Nanobody design against a DUF559 domain-containing protein

The target is a DUF559 domain-containing protein from a Hyphomonadaceae bacterium, and the sequence used may be just one domain of it. The site is a mostly helical surface near its C-terminus. Every structure and every verdict on binding here comes from computation, not experiment.

Target sequence: MRNAKTQKFARSLRNSPTKAETILWKILRNLNIEKVKFRRQHPIPPYITDFAALEIKLIIEVDGATHSTEAELMYDQARTNFLVEKGFEIIRVWNDDIYKNLSGVLEYLASRISELKQTNKQTH

Starting nanobody, 115 residues: QVQLQESGGGLVQPGGSLRLSCAASGSISSFNTLGWYRQPPGKQREWVATITSKGYKPYADSVKGRFAISRDNAKNTVYLQMNDLKPEDTAVYYCNAKRGTEESWGQGTQVTVSS

Folding the sequences together gives this model.
């Protein structure tokens, strides 16, 4: 198991955007929330997404600190506009929320995934 | 099925504040999520904010930093504090509650932001 070192794993839960992404991935992969399959680091050219559920056109992004530069904000806006134009819904979750309230984040994600599944069924 | 009733909407100038209330006919502590949605004129209903049973409070990007969701379990009421209101916030606001597969909606309250 990639995170078998329990002592380092406990400390890493508090430290890094990469660690928050790793925590969320393990849950998305293992729990199959609403039986929806996610892919990690999924390309939607010219961009790469953190997590994508193609069946329901959902992207989940794990965001770092709230102090992004203005150049980074413009890039993120262009990327968001492109992905939305392609029909994707984008959910952003902050690192701190994953570290501080993972169970609440999961309740929210399950609710939004279920909502998107119902919308897809109704349009069929 | 729980019944939900929104109140607190009205006409407000840009930059103003409103507090919406959603009174439930029964205990709100059993719901996995409680939330607010809105339907702007001529547009589809869109999500605004959620509060989960574990206290996580996500917001739509367009309202983040301006709106705050909260609840009072003793009063079986959910609130949406709306600050720094903009014309784009004009919509009918709906309260939503989800418990397992059960979903309940209120009737809506009109918020109009205009000078």
């Amino acid at each position: 198991m990639r995170n078998a070192k329990t002592q380092k794993f406990a400390r890493s839960l508090r430290n890094s955007p990469t660690k928050a992404e790793t925590i969320l991935w393990k849950i998305l992969r293992n729990l199959n929330i609403e039986k929806v399959k996610f892919r990690r680091q999924h390309p939607i050219p010219p961009y790469i997404t953190d997590f994508a559920a193609l069946e329901i056109k959902l992207i989940i992004e794990v965001d770092g600190a709230t102090h992004s530069t203005e150049a980074e904000l413009m890039y993120d806006q262009a990327r968001t506009n492109f992905l939305v134009e392609k029909g994707f819904e984008i959910i952003r979750v902050w690192n701190d929320d994953i570290y501080k309230n993972l169970s609440g984040v999961l309740e929210y994600l399950a609710s939004r995934i279920s909502e998107l599944k119902q919308t897809n069924k109704q349009t069929h | 099925q729980v019944q939900l009733q929104e109140s607190g909407g009205g006409l407000v100038q840009p930059g103003g504040s409103l507090r919406l209330s959603c009174a439930a006919s029964g205990s709100i502590s059993s719901f996995n999520t409680l939330g607010w949605y809105r339907q702007p004129p001529g547009k589809q209903r869109e999500w605004v904010a959620t509060i989960t049973s574990k206290g996580y409070k996500p917001y739509a990007d367009s309202v983040k930093g301006r709106f705050a969701i909260s609840r009072d379990n003793a009063k079986n009421t959910v609130y949406l504090q709306m600050n720094d209101l903009k014309p784009e916030d004009t919509a009918v606001y709906y309260c939503n509650a989800k418990r397992g597969t059960e979903e309940s909606w209120g009737q809506g309250t009109q918020v109009t932001v205009s000078s």

Numbering runs sequentially along each chain, with no antibody scheme. At the start, the binder's CDR2 lies against the target around Gly104, Glu107 and Tyr108. Further along the site, binder framework residue Trp47 rests on target Tyr108 and Arg112, while binder Tyr37 and Lys98 reach target Glu115. Each step makes one replacement in the baseline, the best design up to that point.

Against the baseline, p.Thr52Ser is predicted to leave the nanobody a poorer binder. Thr52, in the binder's CDR2, sits against target Gly104, Glu107 and Tyr108 and hydrogen-bonds to Glu107. Serine keeps the hydroxyl but lacks the methyl group, and the variant cannot be placed on the target with confidence. The branched shape of threonine may both fill this space and steady the hydroxyl.

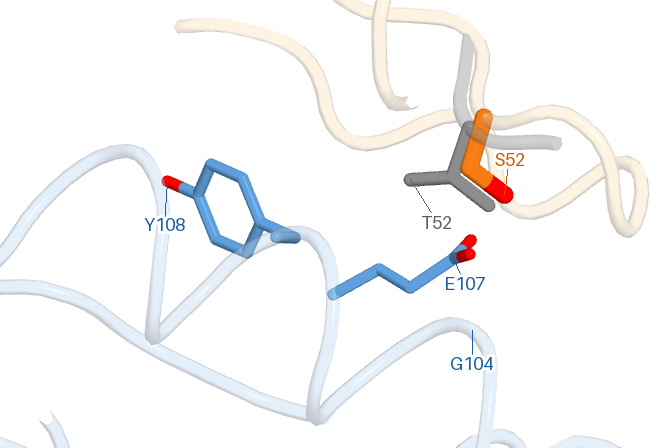
Close-up of p.Thr52Ser laid onto the baseline pose, with the old side chain in gray, the new one in orange, and target Gly104, Glu107 and Tyr108 in blue. In every panel, a dashed line is a polar contact in that particular model; the text goes by what most predictions agree on, which may be fewer bonds.

In the model, p.Tyr56Gly pushes binding downward. The ring of binder Tyr56, also in CDR2, covers target Asp97, Gly104, Val105 and Tyr108. Glycine removes the side chain and loosens the backbone, and no reliable pose emerges. A target glycine leaves room for a ring to lie close to the helix, and that cover is probably missed.

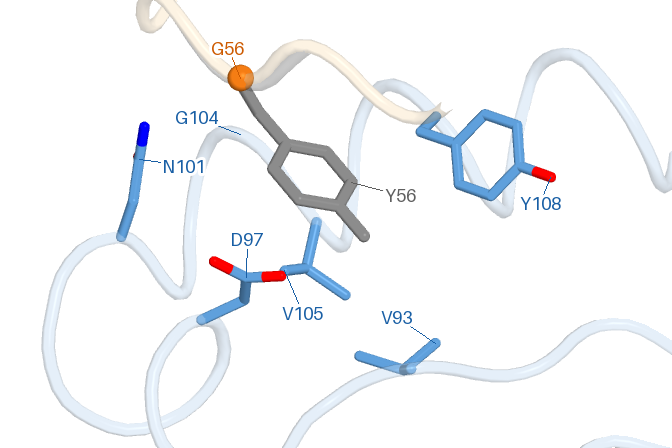
p.Tyr56Gly laid onto the baseline pose, near target Asp97, Gly104, Val105 and Tyr108.

The expected consequence of p.Tyr56Lys is weakened binding. Lysine could in principle pair with target Asp97, but the model finds no convincing arrangement for the complex. A flexible, charged chain seems a poor substitute for a flat ring over target Gly104 and Val105.

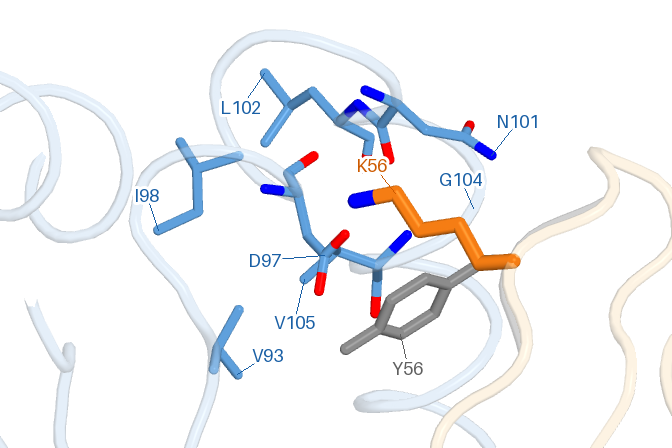
p.Tyr56Lys laid onto the baseline pose, near target Asp97, Asn101, Gly104 and Val105.

Once p.Thr52Gly is introduced, the nanobody is predicted to become a weaker binder. Glycine offers neither the hydroxyl that bonds to target Glu107 nor the carbons that meet Gly104 and Tyr108. Its placement is uncertain, so the likely explanation rests on what threonine was providing.

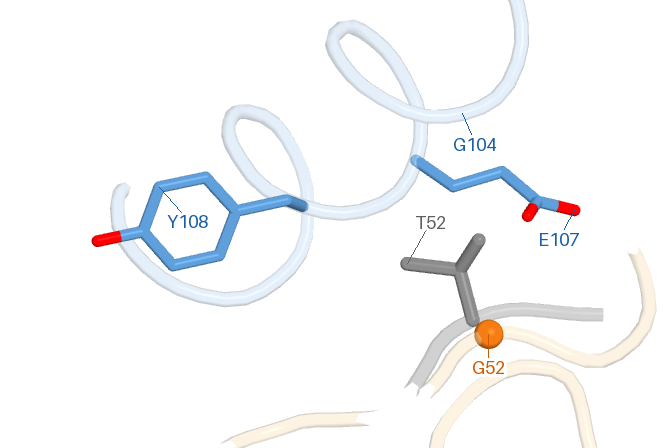
p.Thr52Gly laid onto the baseline pose, beside target Gly104, Glu107 and Tyr108.

Computed against the baseline, p.Lys54Leu comes out negative for binding. Binder Lys54, in CDR2, makes backbone hydrogen bonds to target Asn101 and Glu107 and lies along target Ser103, Gly104 and Glu107. The leucine variant has no dependable pose. Backbone bonds need no particular side chain, so the contacts leave the cause open, though a branched, nonpolar group may suit this polar edge less well.

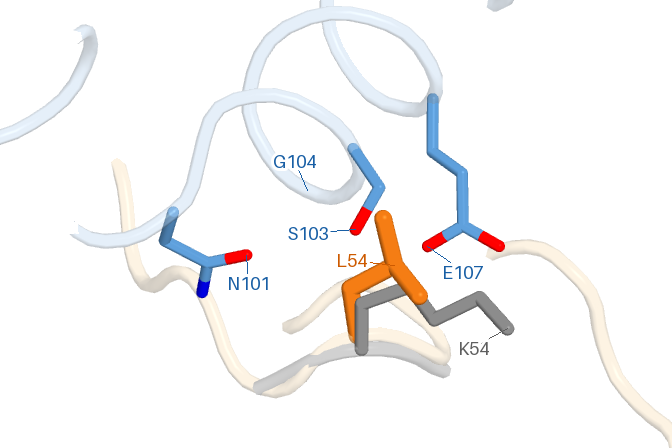
p.Lys54Leu laid onto the baseline pose, with target Asn101, Ser103, Gly104 and Glu107.

Relative to the baseline, p.Tyr56Met is expected to make a poorer binder. Methionine is sizeable and hydrophobic, yet this variant also fails to settle in a trustworthy position. Hydrophobicity alone appears insufficient over target Gly104, Val105 and Tyr108, where the rigid, flat shape of a ring may matter.

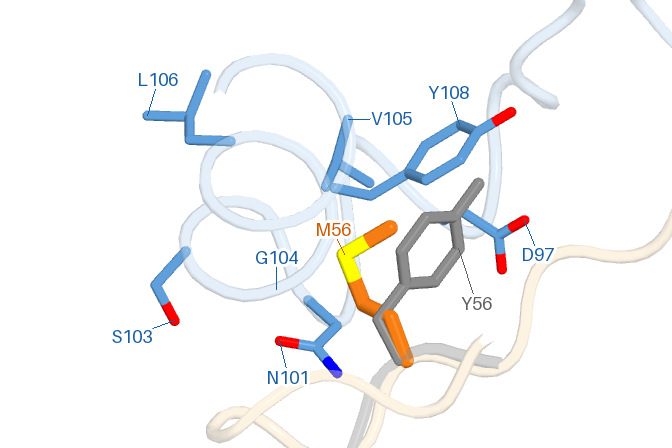
p.Tyr56Met laid onto the baseline pose, near target Asp97, Gly104, Val105 and Tyr108.

By prediction, p.Glu103Ser moves binding upward. Binder Glu103, in CDR3, only grazes target Gln118, and the serine holds no persistent contact in this model. Elsewhere, binder Thr50 comes to rest against target Tyr108. The local contacts do not explain the gain, although shedding a negative charge may help near a helix that carries target Glu115. This variant becomes the baseline.

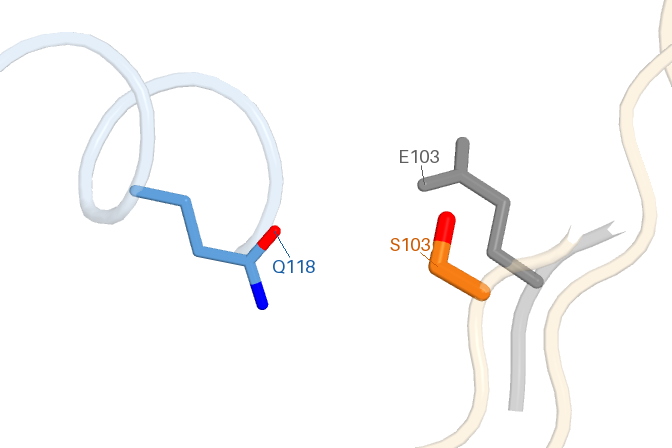
p.Glu103Ser in the binder, shown with target Gln118.

The modelled consequence of p.Lys98Arg is greatly strengthened binding. In the current baseline, binder Lys98 in CDR3 hydrogen-bonds to target Ser111. Arginine instead forms a salt bridge with Glu34, on a target loop, and lies across target Ala110, Ser111 and Ser114. The framework contacts shift too: binder Tyr37 loses its hydrogen bond to target Glu115, while binder Arg45 gains a salt bridge to that residue and Trp105 settles against it. Arginine's longer reach and broad guanidinium group plausibly let it tie the loop and helix together. The replacement is carried forward alongside p.Glu103Ser.

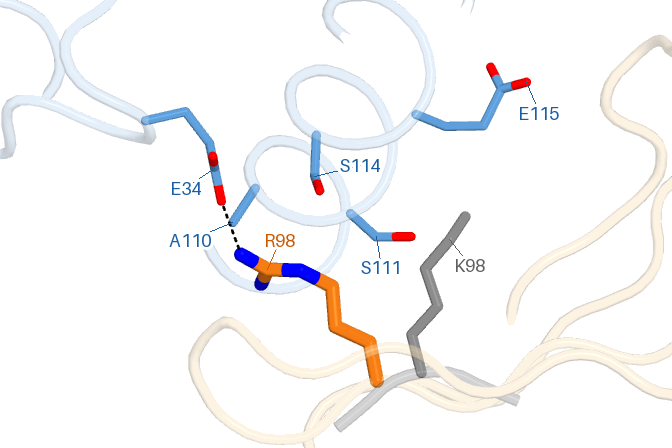
p.Lys98Arg with target Glu34, Ala110, Ser111, Ser114 and Glu115.

Once p.Thr52Ser is introduced into this new baseline, the nanobody is predicted to become a much weaker binder. Here binder Thr52 nestles against target Gly104, Glu107 and Tyr108 without a hydrogen bond, and serine again leaves the pose in doubt. That points to threonine's shape and methyl group as important in their own right.

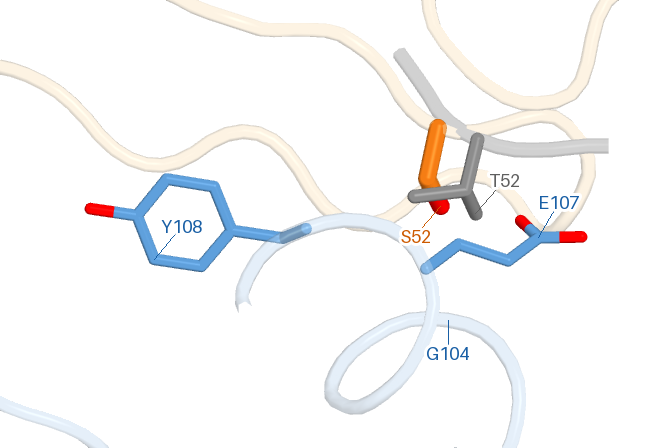
p.Thr52Ser beside target Gly104, Glu107 and Tyr108.

Computed against the baseline, p.Asn32Phe is strongly negative for binding. Binder Asn32, in CDR1, touches target Glu107 and hydrogen-bonds to it. Phenylalanine cannot donate that bond and would put a bulky, nonpolar ring beside a carboxylate. Either could account for the lack of a credible docked structure.

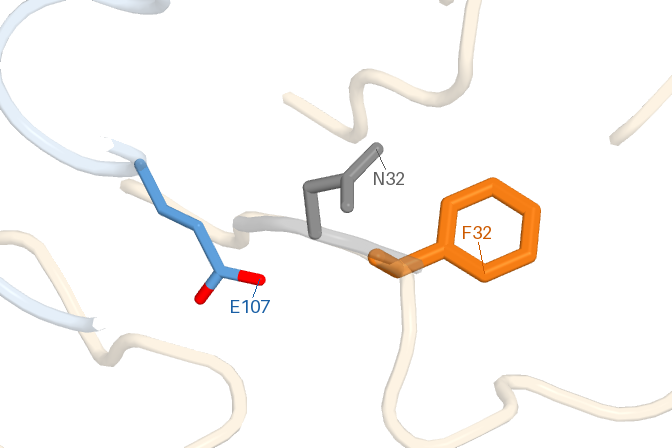
p.Asn32Phe laid onto the baseline pose, next to target Glu107.

Compared with the baseline, p.Thr52Arg is predicted to leave a far poorer binder. A positive charge near target Glu107 looks attractive, but the model cannot seat the variant reliably. Binder Thr52 sits close against the helix between target Gly104 and Tyr108, and there is probably no room for so long a side chain.

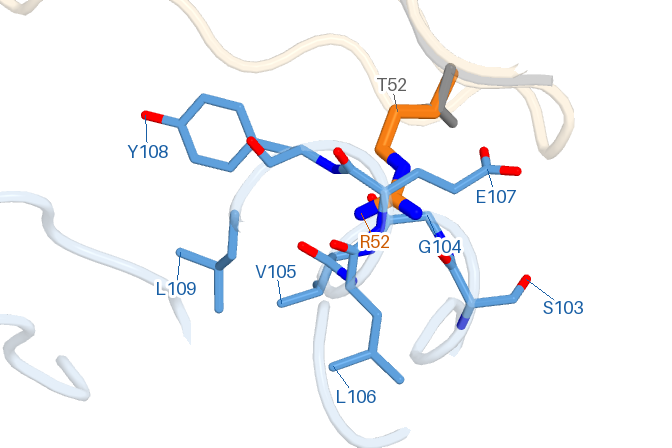
p.Thr52Arg laid onto the baseline pose, with target residues Ser103 through Leu109.

In the model, p.Tyr56Phe pushes binding upward. In this baseline binder Tyr56 hydrogen-bonds to target Asp97 as well as covering Asp97, Gly104, Val105 and Tyr108. Phenylalanine gives up the bond and keeps all of that packing. Taken with glycine, lysine and methionine, this suggests that the aromatic ring is what the patch needs. The hydroxyl may cost more to strip of water than its bond repays. Phe56 joins Arg98 and Ser103 in the binder's baseline.

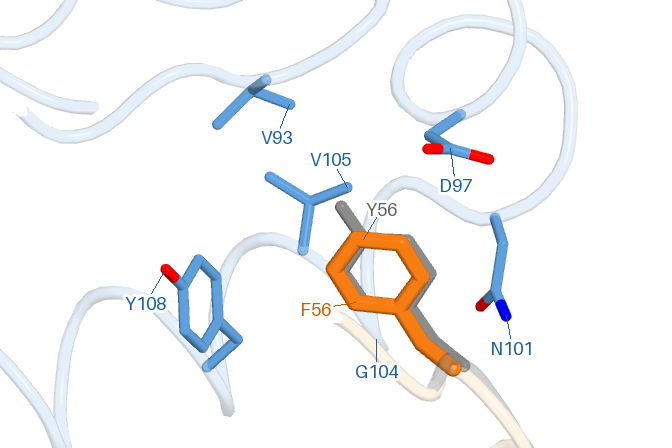
p.Tyr56Phe with target Asp97, Gly104, Val105 and Tyr108.

The expected consequence of p.Arg98Lys is sharply weakened binding. The restored lysine hydrogen-bonds to target Ser111 and pairs with Glu115, giving up arginine's salt bridge to Glu34 and its spread over Ala110, Ser111 and Ser114. Binder Tyr37 regains its bond to target Glu115, but binder Arg45 loses its salt bridge there, and binder Asn32 and Thr33 stop packing against target Glu107. The reversal supports the view that positive charge alone is not enough at this position.

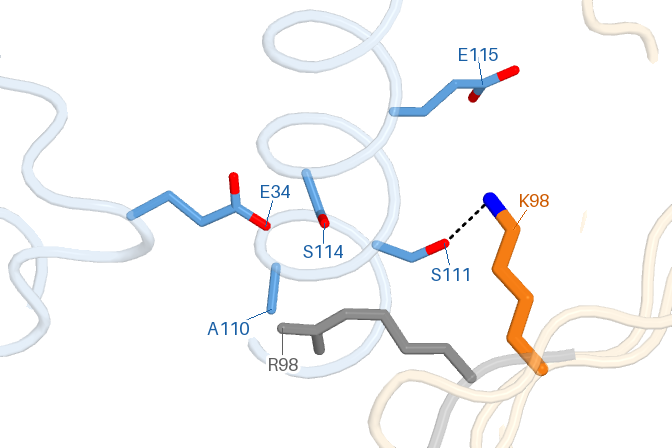
p.Arg98Lys with target Glu34, Ala110, Ser111, Ser114 and Glu115.

With p.Asn32Tyr introduced, the nanobody becomes a much weaker binder in the prediction. Unlike phenylalanine, tyrosine can donate a hydrogen bond, but its hydroxyl sits far beyond where the asparagine amide meets target Glu107. No pose can be trusted here either. The two aromatic results together suggest that this CDR1 position suits a compact polar side chain.

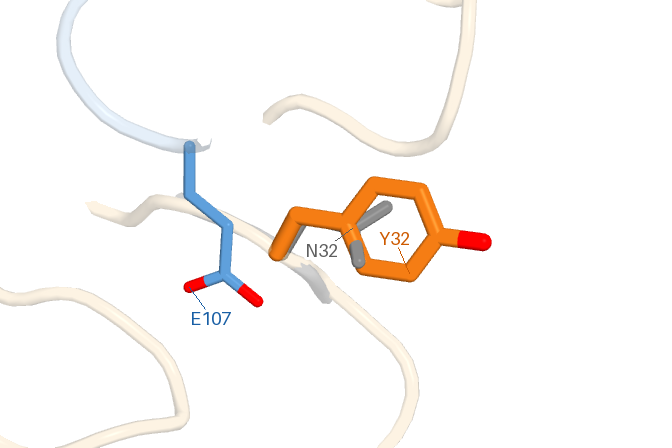
p.Asn32Tyr beside target Glu107.

Computed against the baseline, p.Ser53Ala is negative for binding. Binder Ser53, in CDR2, hydrogen-bonds to target Glu107 through both backbone and side chain, and alanine keeps only the backbone bond. Its neighbors suffer too: binder Thr52 loses the hydrogen bond it makes to Glu107 in this baseline, and binder Lys54 loses its backbone bond to target Asn101 and its contact with target Ser103. The serine hydroxyl seems to help hold the whole loop in register.

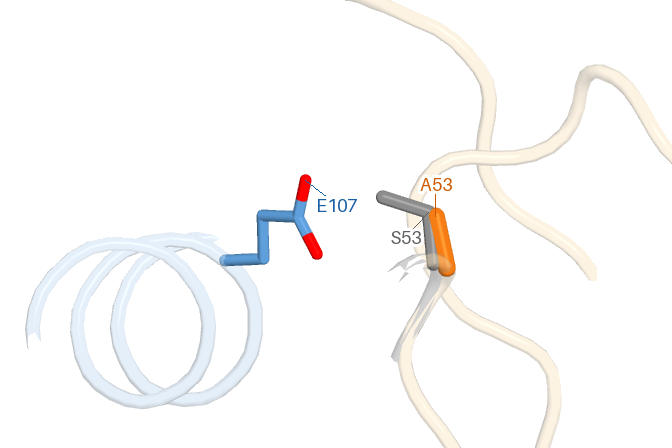
p.Ser53Ala beside target Glu107.

Against the baseline, p.Ser53Asn is predicted to give a far poorer binder. Asparagine is polar, yet it only brushes target Glu107 and keeps neither of serine's hydrogen bonds. Binder Thr52 also loses its bond to Glu107, and binder Lys54 comes away from target Ser103 and Gly104. The larger amide probably pushes the loop off the helix, which would explain why it fares worse than alanine.

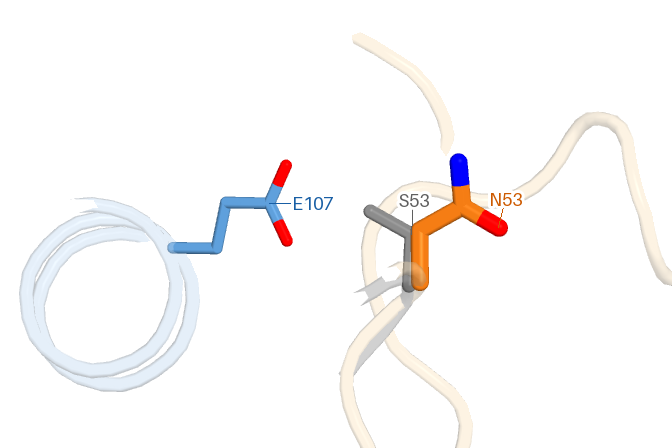
p.Ser53Asn beside target Glu107.

By prediction, p.Thr52Tyr drives binding steeply downward. A large ring replaces the compact group that fits against target Gly104, Glu107 and Tyr108 and bonds to Glu107, and the model offers no secure placement. With serine, glycine and arginine also unfavorable, this binder position looks like a snug space that is easily underfilled or crowded.

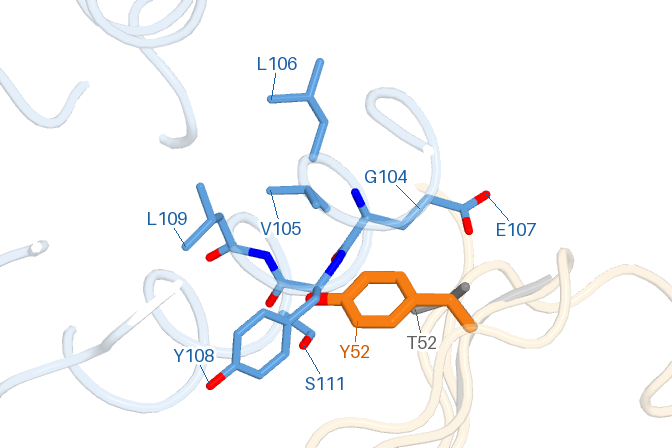
p.Thr52Tyr laid onto the baseline pose, with target residues Gly104 through Leu109 and Ser111.

The modelled consequence of p.Thr50Ser is greatly weakened binding. Binder Thr50, in CDR2, presses against target Tyr108, which serine scarcely reaches. Binder Thr33 also loses contact with target Glu107, and binder Thr52 with target Gly104. The threonine methyl appears to support the ring of Tyr108 and, through that fit, the seating of nearby binder residues.

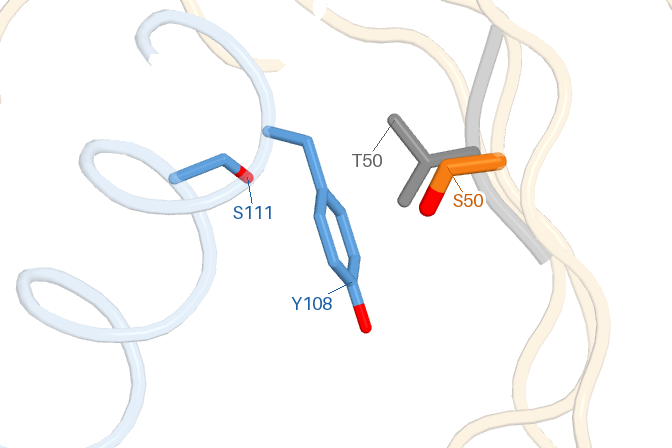
p.Thr50Ser with target Tyr108 and Ser111.

The best design overall is p.Tyr56Phe + p.Lys98Arg + p.Glu103Ser. It is predicted to bind far better than the starting nanobody, with the largest gain arriving at p.Lys98Arg, although confidence in its modelled interface is only moderate. In this model binder Ser103 hydrogen-bonds to target Gln118, a contact not seen when the serine was introduced.

Final sequence: QVQLQESGGGLVQPGGSLRLSCAASGSISSFNTLGWYRQPPGKQREWVATITSKGFKPYADSVKGRFAISRDNAKNTVYLQMNDLKPEDTAVYYCNARRGTESSWGQGTQVTVSS

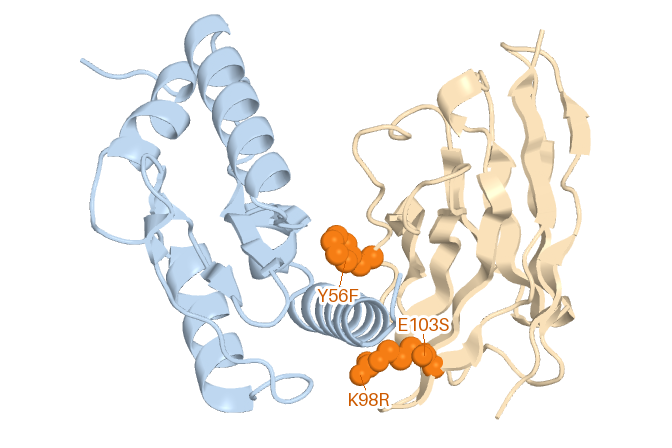
The whole final complex, with the target in pale blue, the binder in pale orange and the side chains that differ from the start as orange spheres.

The predictions favor a binder that surrounds target Glu107 with compact hydrogen-bond donors, here Asn32, Thr52 and Ser53, and keeps Lys54 at the polar edge by target Asn101 and Ser103. Over target Gly104, Val105 and Tyr108 they favor an aromatic ring at binder position 56, with phenylalanine ahead of tyrosine. They also favor threonine at binder positions 50 and 52, where the methyl groups appear to complete the fit against target Tyr108. Binder Trp47 and Pro58 touch that same ring but are untested.

Further along the helix, the predictions favor arginine at binder position 98, reaching target Glu34 across Ala110, Ser111 and Ser114, with framework Arg45 pairing with target Glu115. At binder position 103, small, neutral serine is preferred to glutamate. The changes they argue against are aromatic rings at binder position 32, trimming Thr50, shrinking or enlarging Thr52, removing or extending the hydroxyl side chain of Ser53, leucine at 54, losing the ring at 56, and lysine at 98.